User: The target is a polyketide cyclase from Pseudomonadota: MGCDMMRKAAQAQVISVHIARDWREVYAFTSDPAAFPEWASGLGRPLGHDDAIWRFEGSEGATTVRFSAPNEYGVLDHFVLLPDGNEIYIPLRVIANGSGCDVQFTLFRVPGMTDEKFAADAQWVERDLRKLKALLEKRD

The starting nanobody is: QLQLVESGGGLVQAGGSMRLSCAASGSISGYVMGWHRQAPGKQRELVAAILLDIPRYDDSVKGRFTISRDNTKNTVYLQMNSLKVEDTAVYYCARRGPGEPDYDYWGQGTQVTVSS

Computed backbone of the complex, before any changes:
């Protein structure tokens, strides 16, 4: 009695990268579902789409992602759709900062996740964001 | 109404090179520009696309084809090197908005024929 009205926050880690490029250009590239496999690990070529729901080649079959609508606030949130009907929410934002921007991914620890798995997921996110930065800062 | 006009196609021997151009009647800045191809009896497929200065390629052409753009001339290019017979197709230039799932403007196409 009493304690079930309080909810513990999930452990969260914000993984951020600064990209020395106009935030609107970063948003235009990062929000394009067709470009998602260029920087997000584990995804191959697009297999098809229905509105905001896209399918991509994956190492263990097709991966389905539902993308947020285009917006003026830098919201890049998306959902990975699982075979059991559940969704994994991925908060992702582009935040203007000076003449560049910060791209921020919030990683939530799901119930039952080991410390090792959580740390490994964070490293993959960091690698993906570094790849995105490299793509968008590659200028001639 | 935006118009896209491809040029530069023709006959080339396997191992050769060819450069396609796509002249747009209006601005292409800020848009995704793509080259698609359709071989006889096959579905049209994306070959290469470019948004900003960032290119993407179908795996079948990586390392052989280069897409580029000149926004001041409203022109998109496809440099095709080490051509193979299976690259034989009609090549189409197309435009879409970023985040838009489908291309909304298409050129008439230019034939590329690679002989052995």
């Amino acid at each position: 009695m009493g304690c079930d009205m309080m909810r513990k926050a999930a452990q969260a880690q914000v993984i951020s990268v600064h990209i020395a490029r106009d935030w609107r250009e970063v948003y235009a590239f990062t929000s394009d579902p067709a470009a998602f496999p260029e920087w997000a690990s584990g995804l191959g070529r697009p297999l098809g789409h229905d509105d905001a729901i896209w399918r991509f080649e994956g190492s263990e079959g097709a991966t389905t992602v539902r993308f947020s609508a285009p917006n003026e606030y830098g919201v890049l949130d998306h959902f990975v759709l699982l075979p059991d009907g559940n969704e994994i929410y991925i908060p992702l934002r582009v935040i203007a900062n000076g003449s560049g921007c910060d791209v921020q991914f919030t990683l939530f620890r799901v119930p039952g996740m080991t410390d090792e798995k959580f740390a490994a997921d964070a490293q993959w996110v960091e690698r993906d964001l570094r790849k995105l930065k490299a793509l968008l800062e590659k200028r001639d | 109404q935006l118009q896209l006009v491809e040029s530069g196609g023709g006959l080339v021997q396997a191992g050769g090179s060819m450069r396609l151009s796509c002249a747009a009647s209006g601005s292409i800045s800020g848009y995704v520009m793509g080259w698609h191809r359709q071989a006889p009896g096959k579905q049209r497929e994306l070959v290469a696309a470019i948004l900003l200065d960032i290119p993407r390629y179908d795996d079948s052409v990586k390392g052989r084809f280069t897409i580029s753009r000149d926004n001041t001339k409203n022109t998109v290019y496809l440099q095709m090197n080490s051509l193979k017979v299976e690259d034989t197709a009609v090549y189409y230039c197309a435009r879409r908005g970023p985040g838009e799932p489908d291309y909304d403007y298409w050129g008439q196409g230019t034939q590329v024929t690679v002989s052995s």

How does it sit on the target?

Advisor: All structures and binding effects here are computed, not measured. Numbering is sequential along each chain, with no antibody scheme.

In the binder's CDR2, Leu51 and Ile54 rest on target Phe29, with Ile54 also reaching target Leu136. Leu52 lies against target Glu25, Asp53 forms a salt bridge with target Arg21, and Arg56 lies along a target helix. In CDR3, Arg96 pairs with target Asp32, while Pro98 and Pro101 touch target Ala28 and His49, respectively.

User: What does L52N+I54L do?

Advisor: It replaces the CDR2 residues on target Glu25, Phe29 and Leu136. Predicted affinity falls sharply, and no reliable pose emerges. Added polarity or altered branching may spoil the fit, but the two effects cannot be separated.

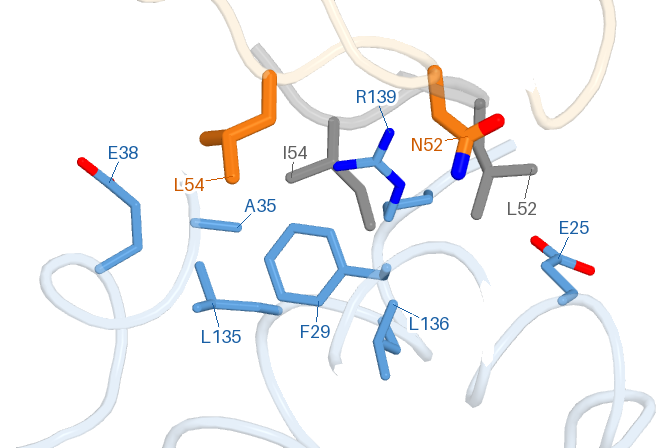
L52N+I54L is shown near target Glu25, Phe29 and Leu136, with old side chains gray, new ones orange and target residues blue. Throughout, dashed lines are the polar contacts of just the one model drawn; the discussion ignores those that don't recur across predictions.

User: And P98Y+D102Q?

Advisor: In CDR3, Pro98 rests on target Ala28, and Asp102 grazes target His49. The design is strongly disfavored by the calculation. Its placement is uncertain. Losing proline might loosen the loop, though either substitution could be responsible.

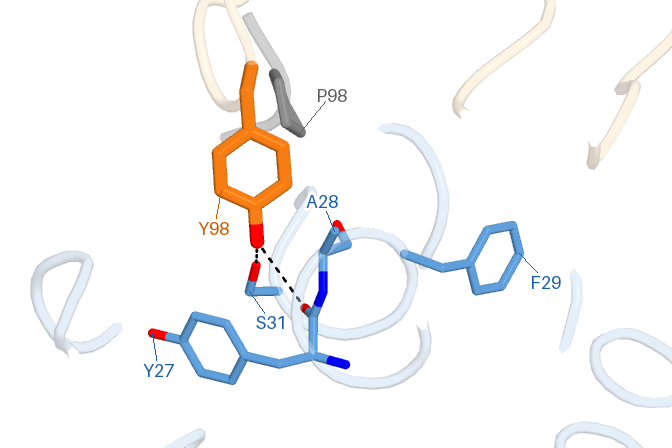
P98Y is shown beside target Tyr27, Ala28 and Phe29.

User: What about L51M+D102Y?

Advisor: Binder Leu51 sits on target Phe29, while Asp102 skims target His49. Predicted binding is reduced, with no dependable pose. Flexible methionine may fit the ring less snugly, but the tyrosine could also contribute.

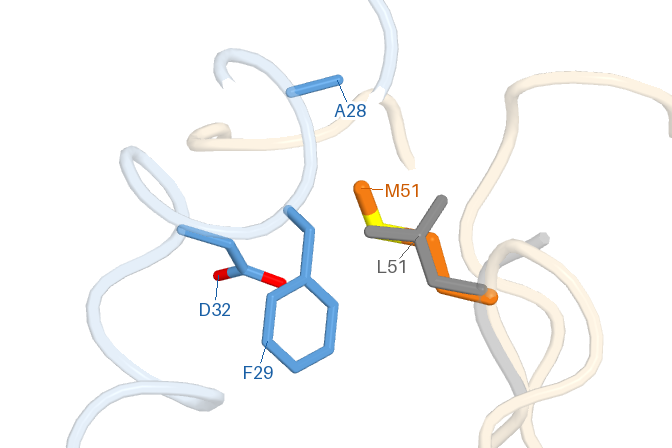
L51M is shown with target Ala28, Phe29 and Asp32.

User: How does L52H fare?

Advisor: Binder Leu52 lies against target Glu25. With histidine, the design is predicted to bind much more weakly. Its contacts cannot be assigned, but a polar ring may be a poor substitute for an aliphatic side chain here.

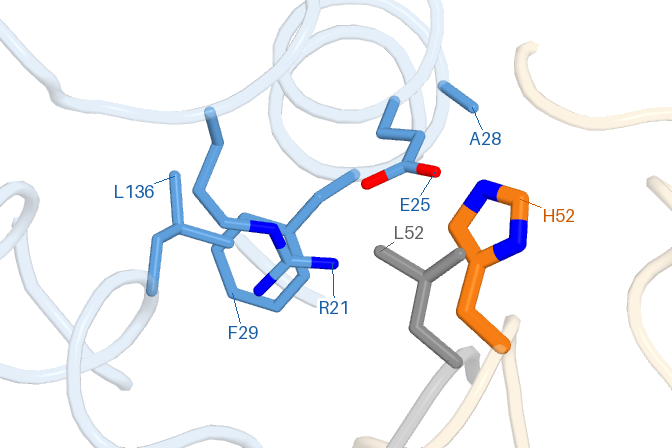
L52H is shown among target Arg21, Glu25 and Phe29.

User: What happens with R56L?

Advisor: CDR2's Arg56 hydrogen-bonds to the backbone of target Ala34 and touches Ala34, Ala35 and Glu38. Predicted affinity rises, making this design the current lead. Leu56 keeps target Ala35 and Glu38 and reaches Phe29. Binder Leu51 gains contact with target Asp32, while Pro98 leaves target Ala28. Compact nonpolar packing probably outweighs the lost hydrogen bond.

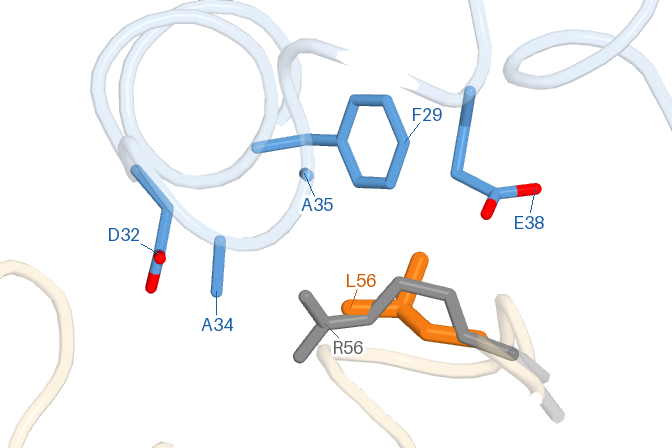
R56L is shown with target Phe29, Ala34, Ala35 and Glu38.

User: What if L51K is added?

Advisor: Binder Leu51 now touches target Phe29 and Asp32. Predicted binding is greatly reduced relative to the current lead, and the pose is unresolved. Although lysine could in principle pair with the aspartate, burying its charge beside the aromatic ring is probably costly.

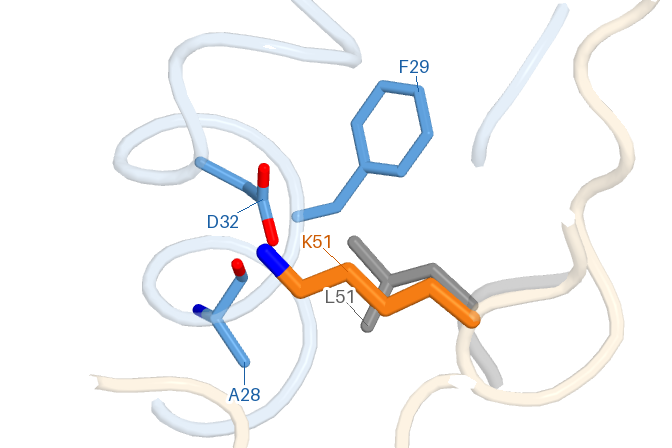
L51K is overlaid on the earlier design's pose, near target Phe29 and Asp32.

User: And V32I?

Advisor: Val32, in the binder's CDR1, only brushes target Asp32. Predicted affinity falls steeply. Isoleucine makes the same marginal contact, so the contacts do not explain the loss.

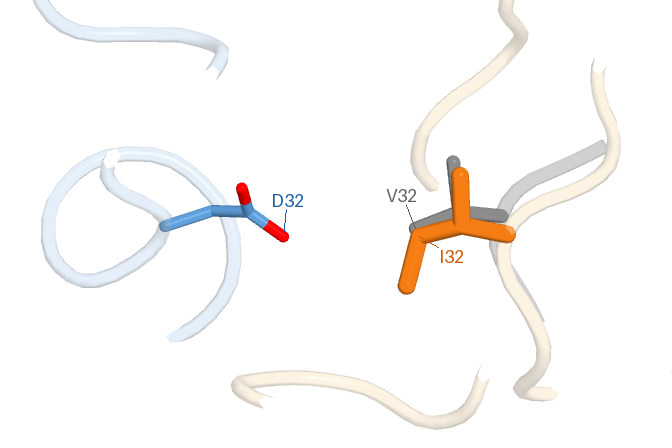
V32I is shown beside target Asp32.

User: What does D53S do?

Advisor: CDR2's Asp53 forms a salt bridge with target Arg21, but also lies against the like-charged target Asp140. The calculation strongly disfavors serine and yields no trustworthy pose. The salt bridge likely matters more than any relief from repulsion.

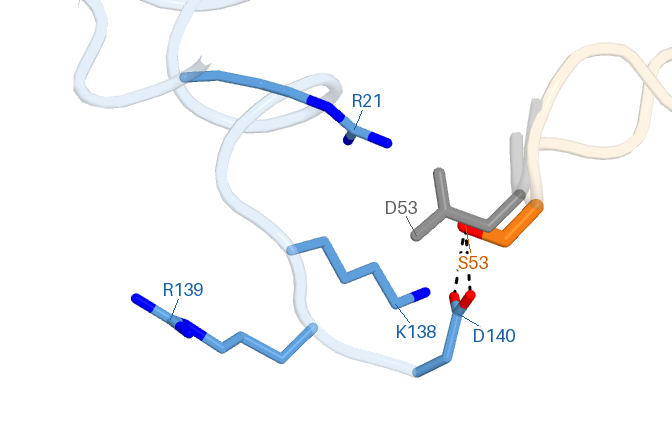
D53S is shown with target Arg21, Lys138, Arg139 and Asp140.

User: How about G99Y?

Advisor: Gly99 in CDR3 has only a glancing contact with target Asp32. This design is predicted to bind more tightly and becomes the current lead, carrying R56L+G99Y. Tyr99 lies against target Tyr27, Ala28 and Pro70, so its ring probably covers surface that glycine leaves bare.

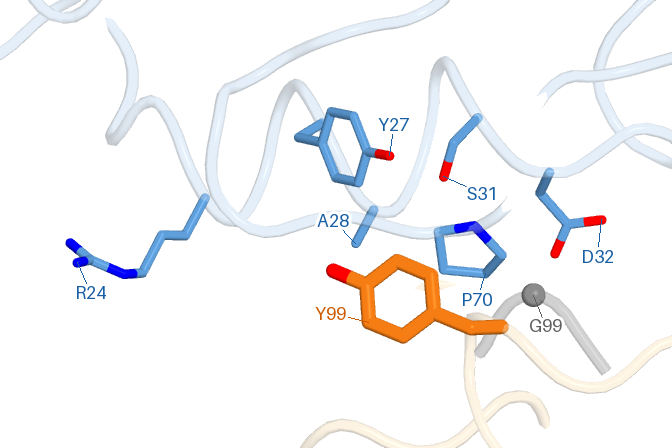
G99Y is shown near target Tyr27, Ala28 and Pro70.

User: And R96M?

Advisor: CDR3's Arg96 makes the salt bridge to target Asp32. Predicted affinity falls far below that of the current lead, with no clear placement. Methionine is long but uncharged, which points to the lost charge pair as the likely cause.

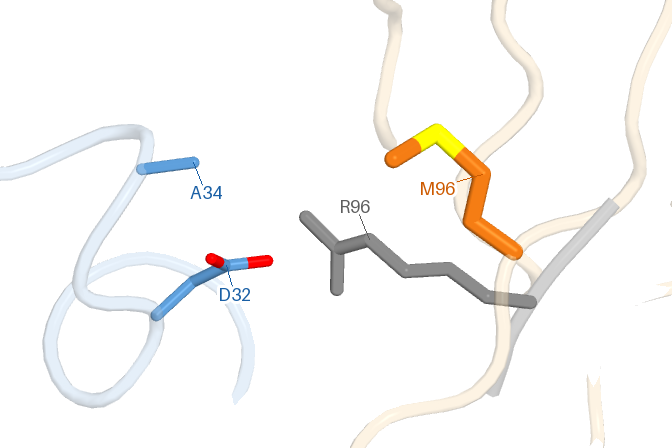
R96M is overlaid on the earlier design's pose, beside target Asp32 and Ala34.

User: What comes of I54Q?

Advisor: Binder Ile54 nestles against target Phe29 and Leu136. The design is predicted to bind far more weakly. No convincing pose appears, plausibly because a polar amide suits this hydrophobic patch poorly.

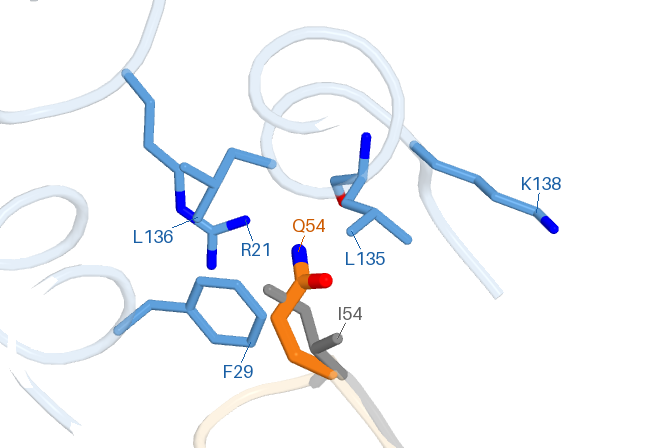
I54Q is overlaid on the earlier design's pose, near target Phe29, Leu135 and Leu136.

User: What about Y57H+G97R?

Advisor: Tyr57 in CDR2 grazes target Glu38, and Gly97 in CDR3 has no lasting target contact. Predicted binding is improved, and both substitutions join the current lead. Neither new residue touches the target consistently. Elsewhere, binder Pro98 regains target Ala28, and Tyr99 trades target Tyr27 and Ala28 for Pro33 and a hydrogen bond to the Ser68 backbone. Binder Asp102 loses a hydrogen bond to target His49. The benefit may come from CDR3 settling differently, and neither substitution can be credited alone.

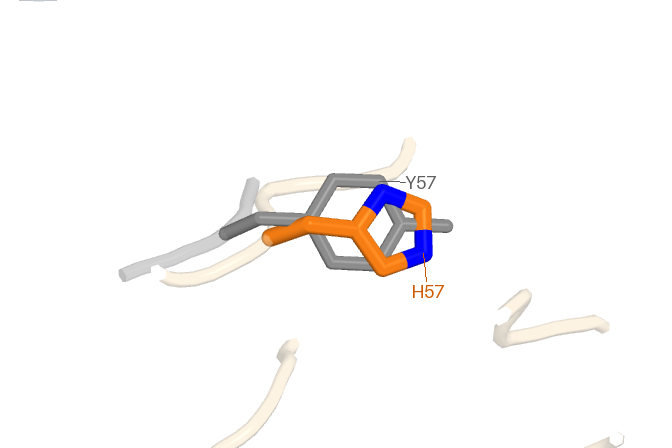
Y57H is shown with no target residue close enough to draw.

User: How does Y99W compare?

Advisor: Binder Tyr99 touches target Pro33 and Pro70 and hydrogen-bonds to the Ser68 backbone. Predicted binding is essentially unchanged, so the current lead keeps tyrosine. Tryptophan retains those interactions and adds target Ala52 and Ala69, suggesting that one aromatic ring already supplies most of the benefit.

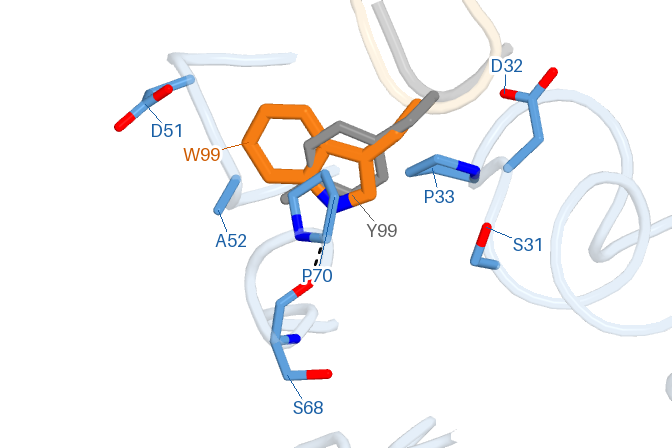
Y99W is shown with target Pro33, Ala52, Ser68 and Pro70.

User: And L52E?

Advisor: In the current lead, Leu52 rests against target Arg21 and Glu25. Predicted affinity falls markedly, leaving no reliable pose. Lost nonpolar packing and repulsion from the target glutamate may outweigh any attraction to the arginine.

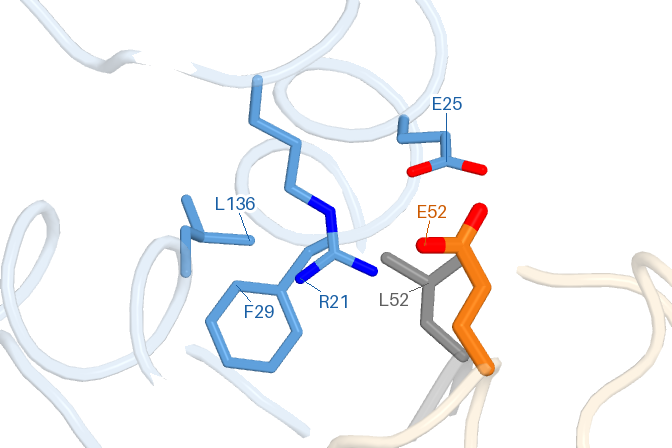
L52E is overlaid on the earlier design's pose, near target Arg21 and Glu25.

User: What does L52F do?

Advisor: It replaces the same leucine on target Arg21 and Glu25. The design is heavily disfavored by the calculation. Phe52 touches target Glu25 and Ala28 but not Arg21. Binder Leu51 shifts from target Asp32 to Ala28, and Tyr99 loses target Pro33. The bulkier ring seems to disturb its neighbors, so shape probably matters alongside hydrophobicity.

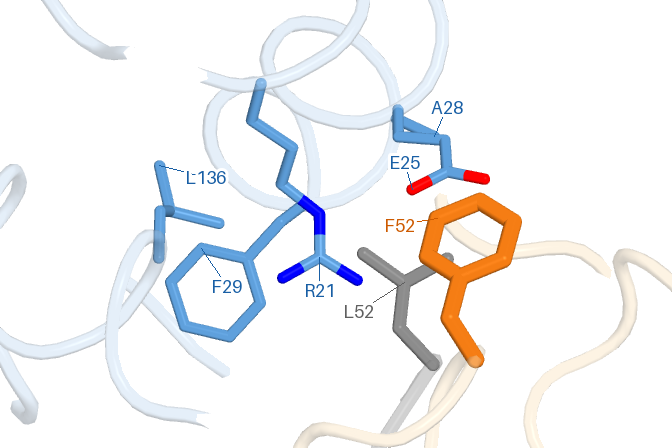
L52F is shown among target Arg21, Glu25 and Ala28.

User: Which design comes out best?

Advisor: The one carrying R56L+Y57H+G97R+G99Y, which has a confidently modelled interface and is predicted to bind much more tightly than the start: QLQLVESGGGLVQAGGSMRLSCAASGSISGYVMGWHRQAPGKQRELVAAILLDIPLHDDSVKGRFTISRDNTKNTVYLQMNSLKVEDTAVYYCARRRPYEPDYDYWGQGTQVTVSS

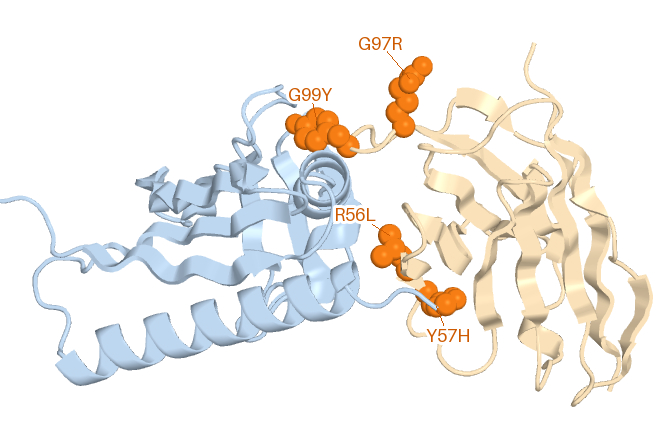
The final complex is shown with the target pale blue, the binder pale orange and the substituted side chains as orange spheres.

User: What does this target want from a binder?

Advisor: The predictions favor an aliphatic CDR2 face: Leu51 and Ile54 on target Phe29, Leu52 against target Arg21 and Glu25, and Leu56 on target Ala35 and Glu38. They also favor two salt bridges, binder Asp53 to target Arg21 and binder Arg96 to target Asp32.

In CDR3, they favor tyrosine or tryptophan at position 99, against target Pro33 and Pro70. Binder Pro98 and Pro101 add contacts with target Ala28, His49 and Trp54, though neither is tested alone. Binder His57 and Arg97 are supported only as a pair.

The calculations argue against removing either salt bridge, placing polar or charged side chains at binder positions 51, 52 or 54, putting a ring at 52, or enlarging binder Val32 to isoleucine.